Q: How does a binder grip a helical surface where leucines, methionines and aromatic rings lie among polar and charged groups?

A: It has to cover the greasy parts without leaving buried polar groups short of partners. Here that surface belongs to a RiboL-PSP-HEPN domain-containing protein from Nitrospira, and the binder is a 77-residue minibinder. All structures and binding effects are computed, with no experimental measurement behind them.

Q: The target sequence is: MKNGDPIRWFSMHQFLCEHYQHLSDKLEEYLISEINQFSNTINSLGQRSAREDLNSWALATLYPNTVRYSMFITLYKQFEYALTEACHELEKDHPNSEKLSDLKDKGIRRAHTYLHKVVGIEEPFEPASWQKIKDLNTLRNKIIHNDAIIKTNEKDHINIVKRINVWAPVIIKETRIVLCNNFIKHASQFLYKQTSYVAENLRTAGWE

The starting binder, our first reference, is: MFVELFEEFIEEFSKAVQKIYDDDDDDTSDEELKKLIKDAFDTLLDKLIAKLKKALSKLFKELEDELDDEDDDEEDE

Folding the sequences together gives this model.
Amino acid sequence: MKNGDPIRWFSMHQFLCEHYQHLSDKLEEYLISEINQFSNTINSLGQRSAREDLNSWALATLYPNTVRYSMFITLYKQFEYALTEACHELEKDHPNSEKLSDLKDKGIRRAHTYLHKVVGIEEPFEPASWQKIKDLNTLRNKIIHNDAIIKTNEKDHINIVKRINVWAPVIIKETRIVLCNNFIKHASQFLYKQTSYVAENLRTAGWE
Amino acid sequence: MFVELFEEFIEEFSKAVQKIYDDDDDDTSDEELKKLIKDAFDTLLDKLIAKLKKALSKLFKELEDELDDEDDDEEDE
């Protein structure tokens, strides 16, 4: 009876979330192994050059953060893409309603508005989850556009990081966002659950 | 730069999984399908790690060149 195939896009994202958790585990193992090997070599030599200090800093601090930033950015982008493409499929069943592109918002807010107002899903995501989704979007934007820096006078952004930290480990260290070891795993699990929840709402409404 | 590497990994893995299912002749057991998917994942993960190591080595080289430039006074060759 329905013309669109929106649930396919959520299934693809769920699949990627599962494997993204495994990817995260393997990359963390790799980084730890490299740090340990470097530390063992330095300790056995009993001296440190500027090059060795830079390598230690890069391996222990800079590159784990940069790798985790990249993982988070692509994880959230894939979630946003899945929702957007699912909304495009839902347009096939709502030809007389506003299109996704006609809505004022952008990205995840626009997809949420479409699901709620056009498709008629009262609660597209799990209870109390919409704020978490928005908080992750804000975090992503700071990483992309502000070099992951939150200034001390940006109280709203500091509070967002504190709010995220309740369920996915992230801190601010000397104005820089630090995604902690298990952040990607928690974020992936959370987004997996949200795509499952949206998909079930759509199945109940008659989409396959 | 690292974002593109992860996007490439995701795209290639998705394509590999699709091909495994497209090639499934109903004679392939669930365990065999899981192994094929795991092998594809491991192969692409090794490729991603190699690319990350290459990108990191380039960054280290650039930093080393900056340190050598600061030490050039010592090497008036």

The binder's Lys53 rests against the target's Tyr30. Should tyrosine in place of Lys53 weaken binding?

A: No, it should bind about the same, so lysine stays. The tyrosine also rests on Tyr30 and adds a backbone hydrogen bond to it. Lysine's long carbon chain may already cover that ring adequately.

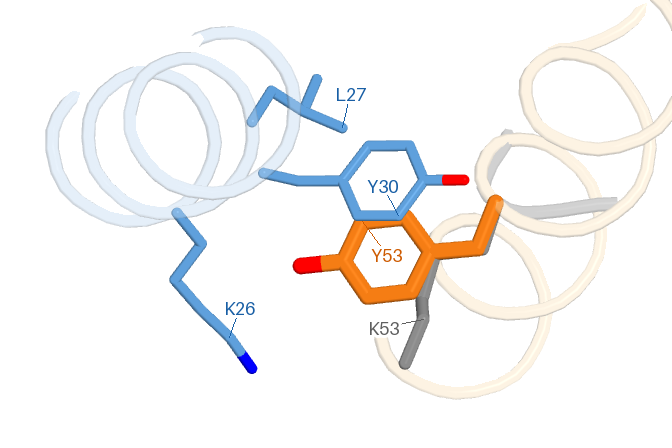
Tyrosine in place of Lys53 beside the target's Lys26, Leu27 and Tyr30, with the old side chain gray, the new one orange and target residues blue. Only one of the repeated predictions is pictured each time, with dashes for its possible hydrogen bonds; the discussion ignores those that don't recur across predictions.

Q: The binder's Gln18, in its first helix, has no steady target contact. Does phenylalanine in place of Gln18 make it stickier?

A: Yes, far stickier in the prediction, and this becomes the reference. The ring lies against the target's Arg8, Trp9 and Met12, while binder residues Phe13, Ser14 and Tyr21 gain contacts. It probably buries a patch that glutamine leaves uncovered.

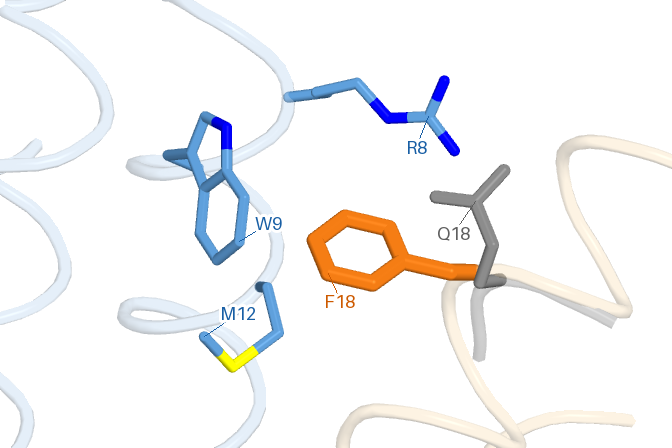
Phenylalanine in place of Gln18, with the target's Arg8, Trp9 and Met12.

Q: Phe2, in the binder's opening loop, touches the target's Thr66 and Val67, and its backbone hydrogen-bonds to Ser70. Is serine in place of Phe2 predicted to give a better binder?

A: No, far worse, so phenylalanine stays. Serine only grazes the target's Ser70, and is presumably too small and polar to cover the surface the ring occupies.

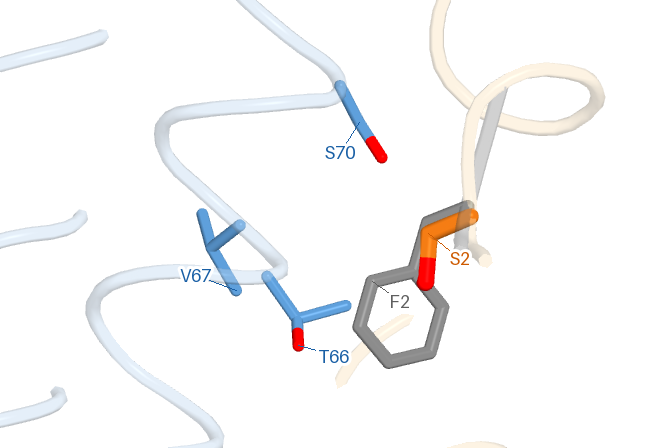
Serine in place of Phe2, with the target's Thr66, Val67 and Ser70.

Q: The binder's Phe6 sits among the target's Leu23, Leu27, Ser70, Met71 and Thr74, while its Glu64 brushes the target's Arg51 and Asn55. Should threonine in place of Phe6, with glutamine in place of Glu64, bind worse?

A: Yes, it is expected to bind far worse, and neither is kept. The binder cannot be placed reliably, so there are no new contacts to trust. An emptied hydrophobic pocket is a plausible cause, but the replacements are not tested separately.

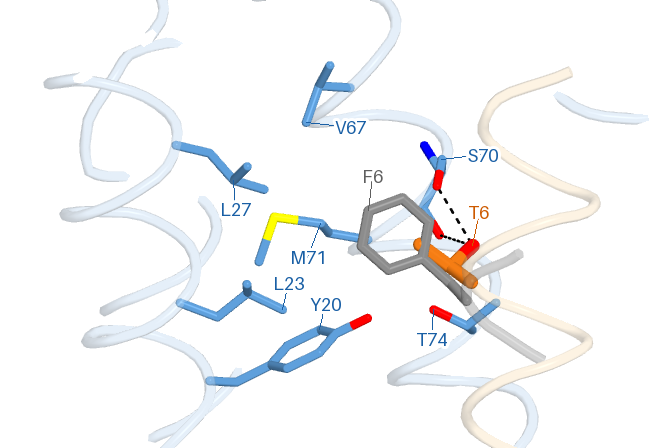
Threonine in place of Phe6, with target residues including Leu23, Leu27 and Met71.

Q: The binder's Ile10 touches the target's Leu16, Tyr20, Thr74 and Gln78, and its Phe41 touches His19 and Leu23. Does leucine in place of Ile10, with histidine in place of Phe41, make it stickier?

A: No, the pair is predicted to be far less sticky and is dropped. Leucine loses the target's Tyr20 and Thr74, while histidine hydrogen-bonds to His19 but loses Leu23. Either loss of packing could be responsible.

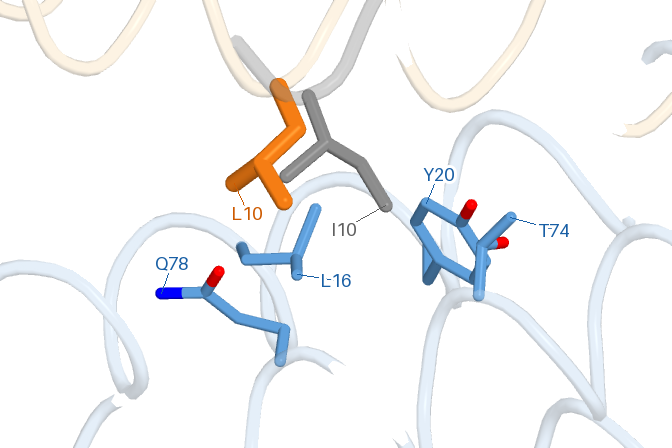
Leucine in place of Ile10, with the target's Leu16, Tyr20, Thr74 and Gln78.

Q: The binder's Met1 lies against the target's Thr66, Tyr69, Ile73 and Ile143. Is isoleucine in place of Met1 predicted to be better?

A: No, far worse, so methionine stays. Isoleucine finds no steady contact, and binder residues Val3, Ile10 and Phe18 each lose some packing. A shorter, branched chain may lack methionine's reach and flexibility.

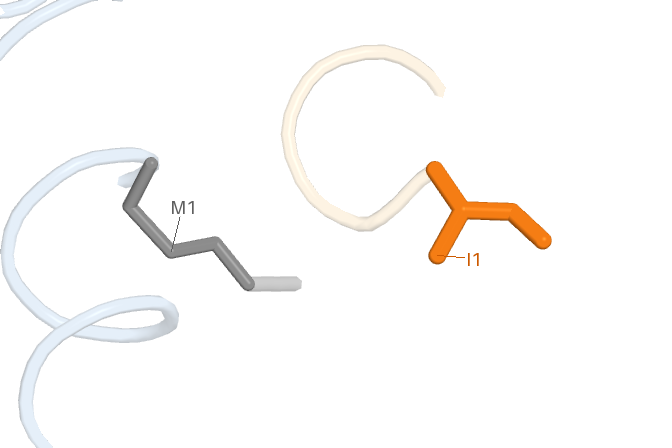
Isoleucine in place of Met1, with no target residue near enough to be drawn.

Q: The binder's Tyr21 touches the target's Phe15, and its Leu59 meets the target's Tyr63 through packing and a backbone hydrogen bond. Should tryptophan in place of Tyr21, with glutamine in place of Leu59, bind worse?

A: No, the predicted binding is about the same, and the reference stands. Tryptophan spreads over the target's Arg8, Ser11, Met12 and Phe15, and glutamine keeps the Tyr63 interactions. The extra contact may be worth little, or the replacements may offset each other.

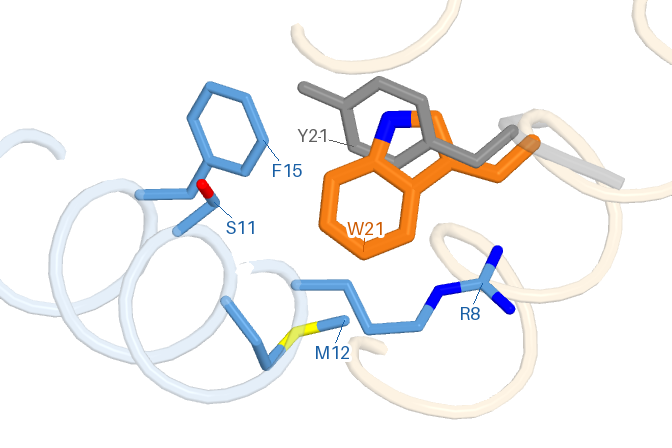
Tryptophan in place of Tyr21, with the target's Arg8, Ser11, Met12 and Phe15.

Q: The binder's Phe18 covers the target's Arg8, Trp9 and Met12. Does proline in place of Phe18 make it stickier?

A: No, far less sticky by prediction, so the ring stays. Proline holds no steady contact, and packing shifts elsewhere. Besides uncovering the patch, it probably disturbs the helix, since it lacks a backbone NH.

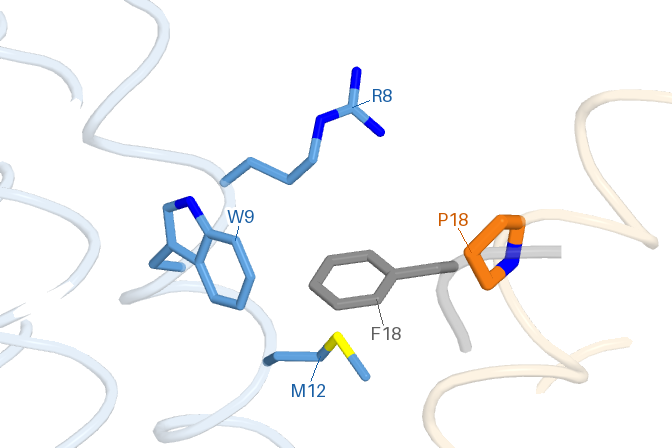
Proline in place of Phe18, with the target's Arg8, Trp9 and Met12.

Q: The binder's Asp22 forms a salt bridge with the target's Arg8. Is glycine in place of Asp22 predicted to be better?

A: No, far worse, and aspartate stays. The bridge disappears, and the binder's Ile10 and Phe13 lose some packing. Both the missing charge and glycine's tendency to loosen helices could contribute.

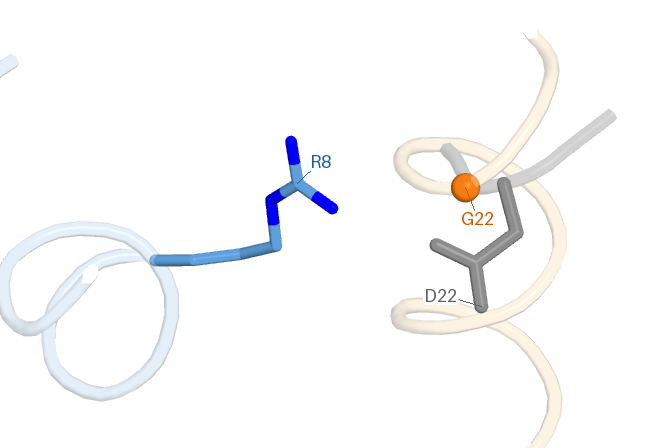
Glycine in place of Asp22, with the target's Arg8.

Q: The next step returns to the binder's Ile10, among the target's Leu16, Tyr20, Thr74 and Gln78. Should glutamate in place of Ile10 bind worse?

A: Yes, it should bind far worse, so it is dropped. Glutamate keeps much of the packing and hydrogen-bonds to the target's Tyr20 and Thr74. Those bonds probably cannot repay the cost of pulling a charge out of water.

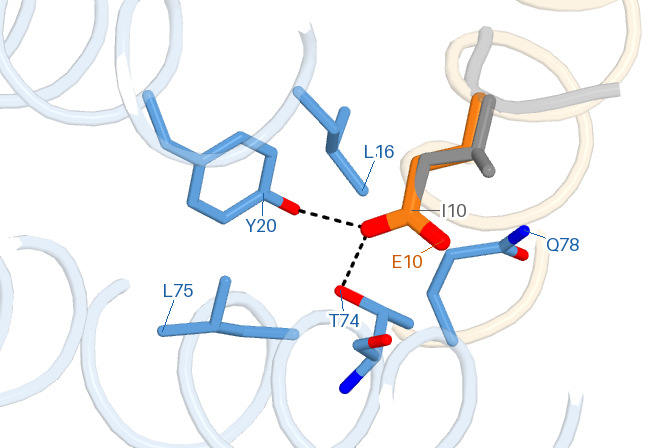
Glutamate in place of Ile10, with target residues including Leu16, Tyr20 and Thr74.

Q: Phe41, in the binder's second helix, rests on the target's His19 and Leu23. Does tyrosine in place of Phe41 make it stickier?

A: Yes, stickier in the prediction, giving a new reference. The ring stays on the target's His19, and the residue now hydrogen-bonds to the backbone of His19 and Leu23. The added hydroxyl likely supplies a polar anchor while preserving aromatic bulk.

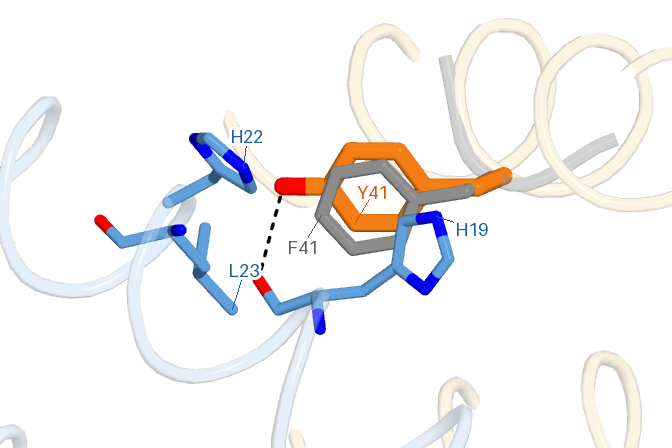
Tyrosine in place of Phe41, with the target's His19, His22 and Leu23.

Q: The binder's Phe6 touches the target's Leu23, Leu27, Val67, Ser70, Met71 and Thr74, and its Phe13 touches Phe15, Leu16 and His19. Is leucine in place of both Phe6 and Phe13 predicted to be better?

A: No, far worse, so both rings stay. Leu6 loses the target's Leu23, Leu27 and Val67, Leu13 reaches only Met12 and Phe15, and the binder's Met1 sheds contacts. Leucine may be too small, though the blame cannot be assigned to either position.

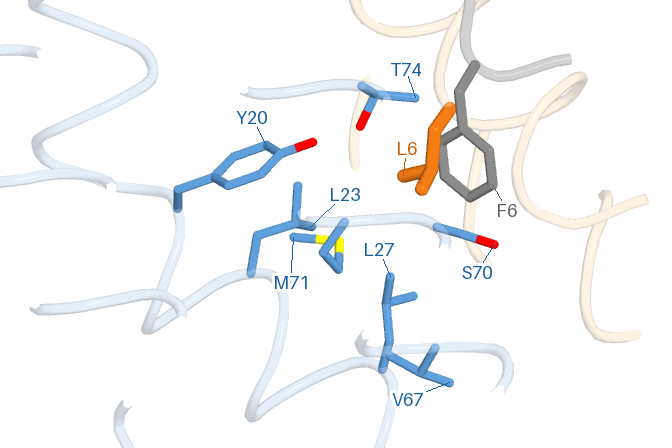
Leucine in place of Phe6, with target residues including Leu23, Leu27 and Val67.

Q: The binder's Lys38 grazes the target's His19, and its Phe60 lies against the target's Asn55, Leu59 and Tyr63. Should histidine in place of Lys38, with asparagine in place of Phe60, bind worse?

A: No, it should bind better, and both enter the reference. Histidine hydrogen-bonds to the target's His19, and asparagine to Asn55 and Tyr63. The binder's Glu64 also gains a salt bridge with the target's Arg51. Better polar pairing is a likely reason, but the credit belongs to the pair.

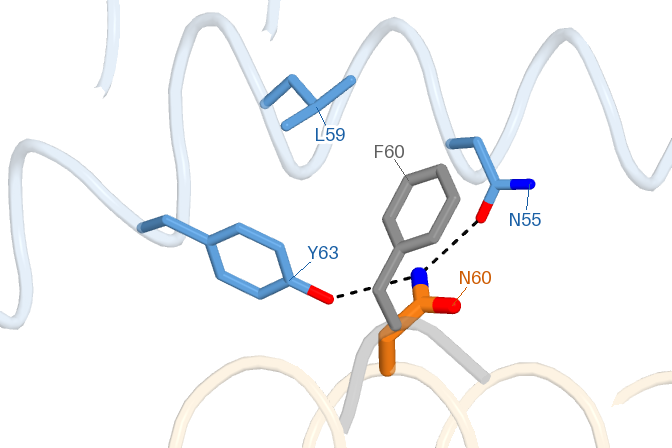
Asparagine in place of Phe60, with the target's Asn55, Leu59 and Tyr63.

Q: The binder's Val17 touches the target's Met12. Does isoleucine in place of Val17 make it stickier?

A: No, it is modelled as about equally sticky, so valine stays. Isoleucine also reaches the target's Phe15, but one more carbon probably buries little extra surface.

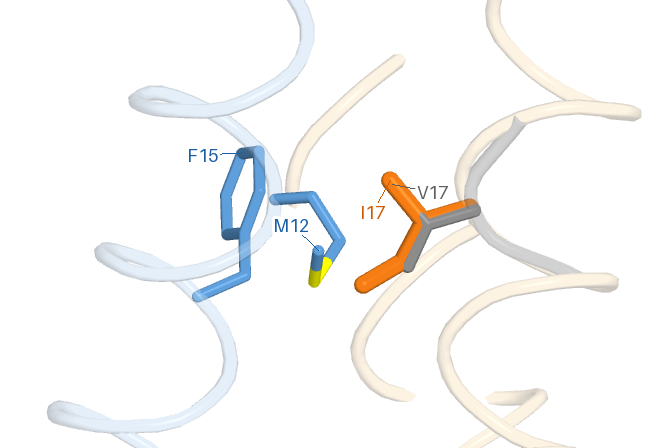
Isoleucine in place of Val17, with the target's Met12 and Phe15.

Q: The binder's Ile10 still sits among the target's Leu16, Tyr20, Thr74 and Gln78. Is asparagine in place of Ile10 predicted to be better?

A: No, comparable, and isoleucine stays. Asparagine lies against the target's Leu16 and Tyr20, hydrogen-bonding to Tyr20 and the Thr74 backbone. A neutral amide with partners seems tolerable, which suggests glutamate's trouble is charge or length rather than polarity itself.

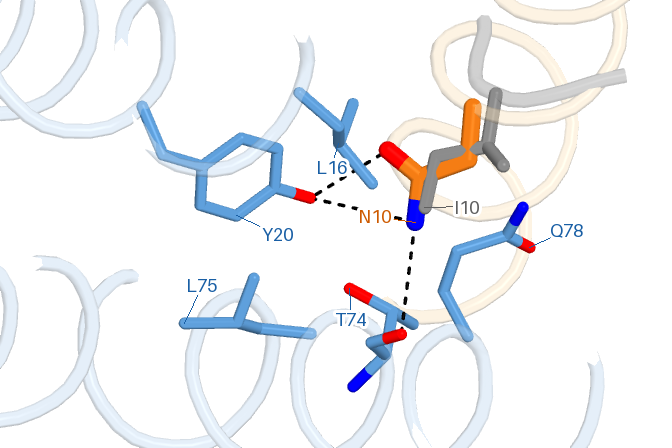
Asparagine in place of Ile10, with target residues including Leu16, Tyr20 and Thr74.

Q: The binder's Tyr21 rests on the target's Ser11 and Phe15. Should methionine in place of Tyr21 bind worse?

A: No, it should bind about the same, and tyrosine stays. Methionine only skims the target's Arg8, Ser11 and Phe15. Together with the tryptophan step, this suggests the position contributes little.

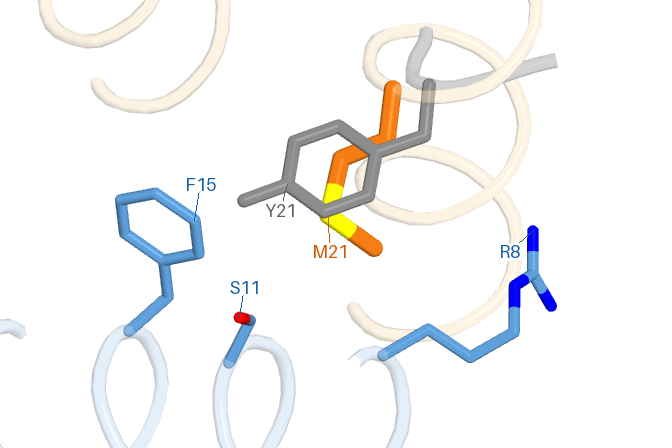
Methionine in place of Tyr21, with the target's Arg8, Ser11 and Phe15.

Q: Which design is best overall?

A: The one carrying Phe18, His38, Tyr41 and Asn60, which is predicted to bind far better than the start, with a confidently modelled interface.

Its sequence is: MFVELFEEFIEEFSKAVFKIYDDDDDDTSDEELKKLIHDAYDTLLDKLIAKLKKALSKLNKELEDELDDEDDDEEDE

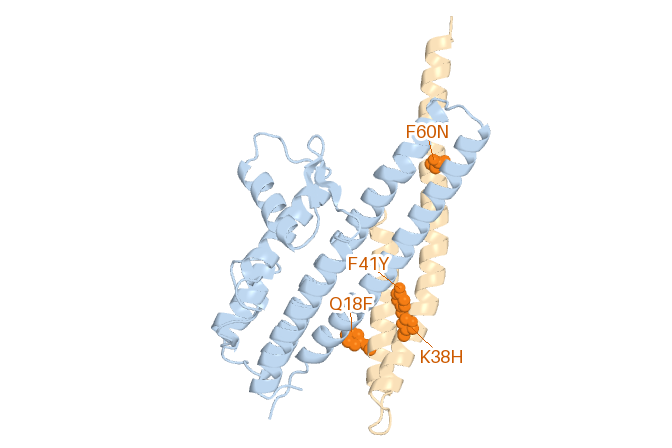
The final complex, with the target pale blue, the binder pale orange and side chains that differ from the start as orange spheres.

Q: What does this target want from a binder?

A: The predictions favor a long, flexible Met1 and aromatic rings at binder positions 2 and 18, the latter over the target's Arg8, Trp9 and Met12. Rings at binder positions 6 and 13 also look valuable, though that evidence comes from paired replacements. Position 10 accepts isoleucine or asparagine.

Around that core, they favor polar groups with partners: Asp22 facing the target's Arg8, Tyr41 reaching the target's backbone, and His38 together with Asn60. Extra bulk at binder positions 17, 21 and 53 brings no clear gain. They disfavor shrinking the core rings, putting glutamate at position 10, and trading helical contact residues for proline or glycine.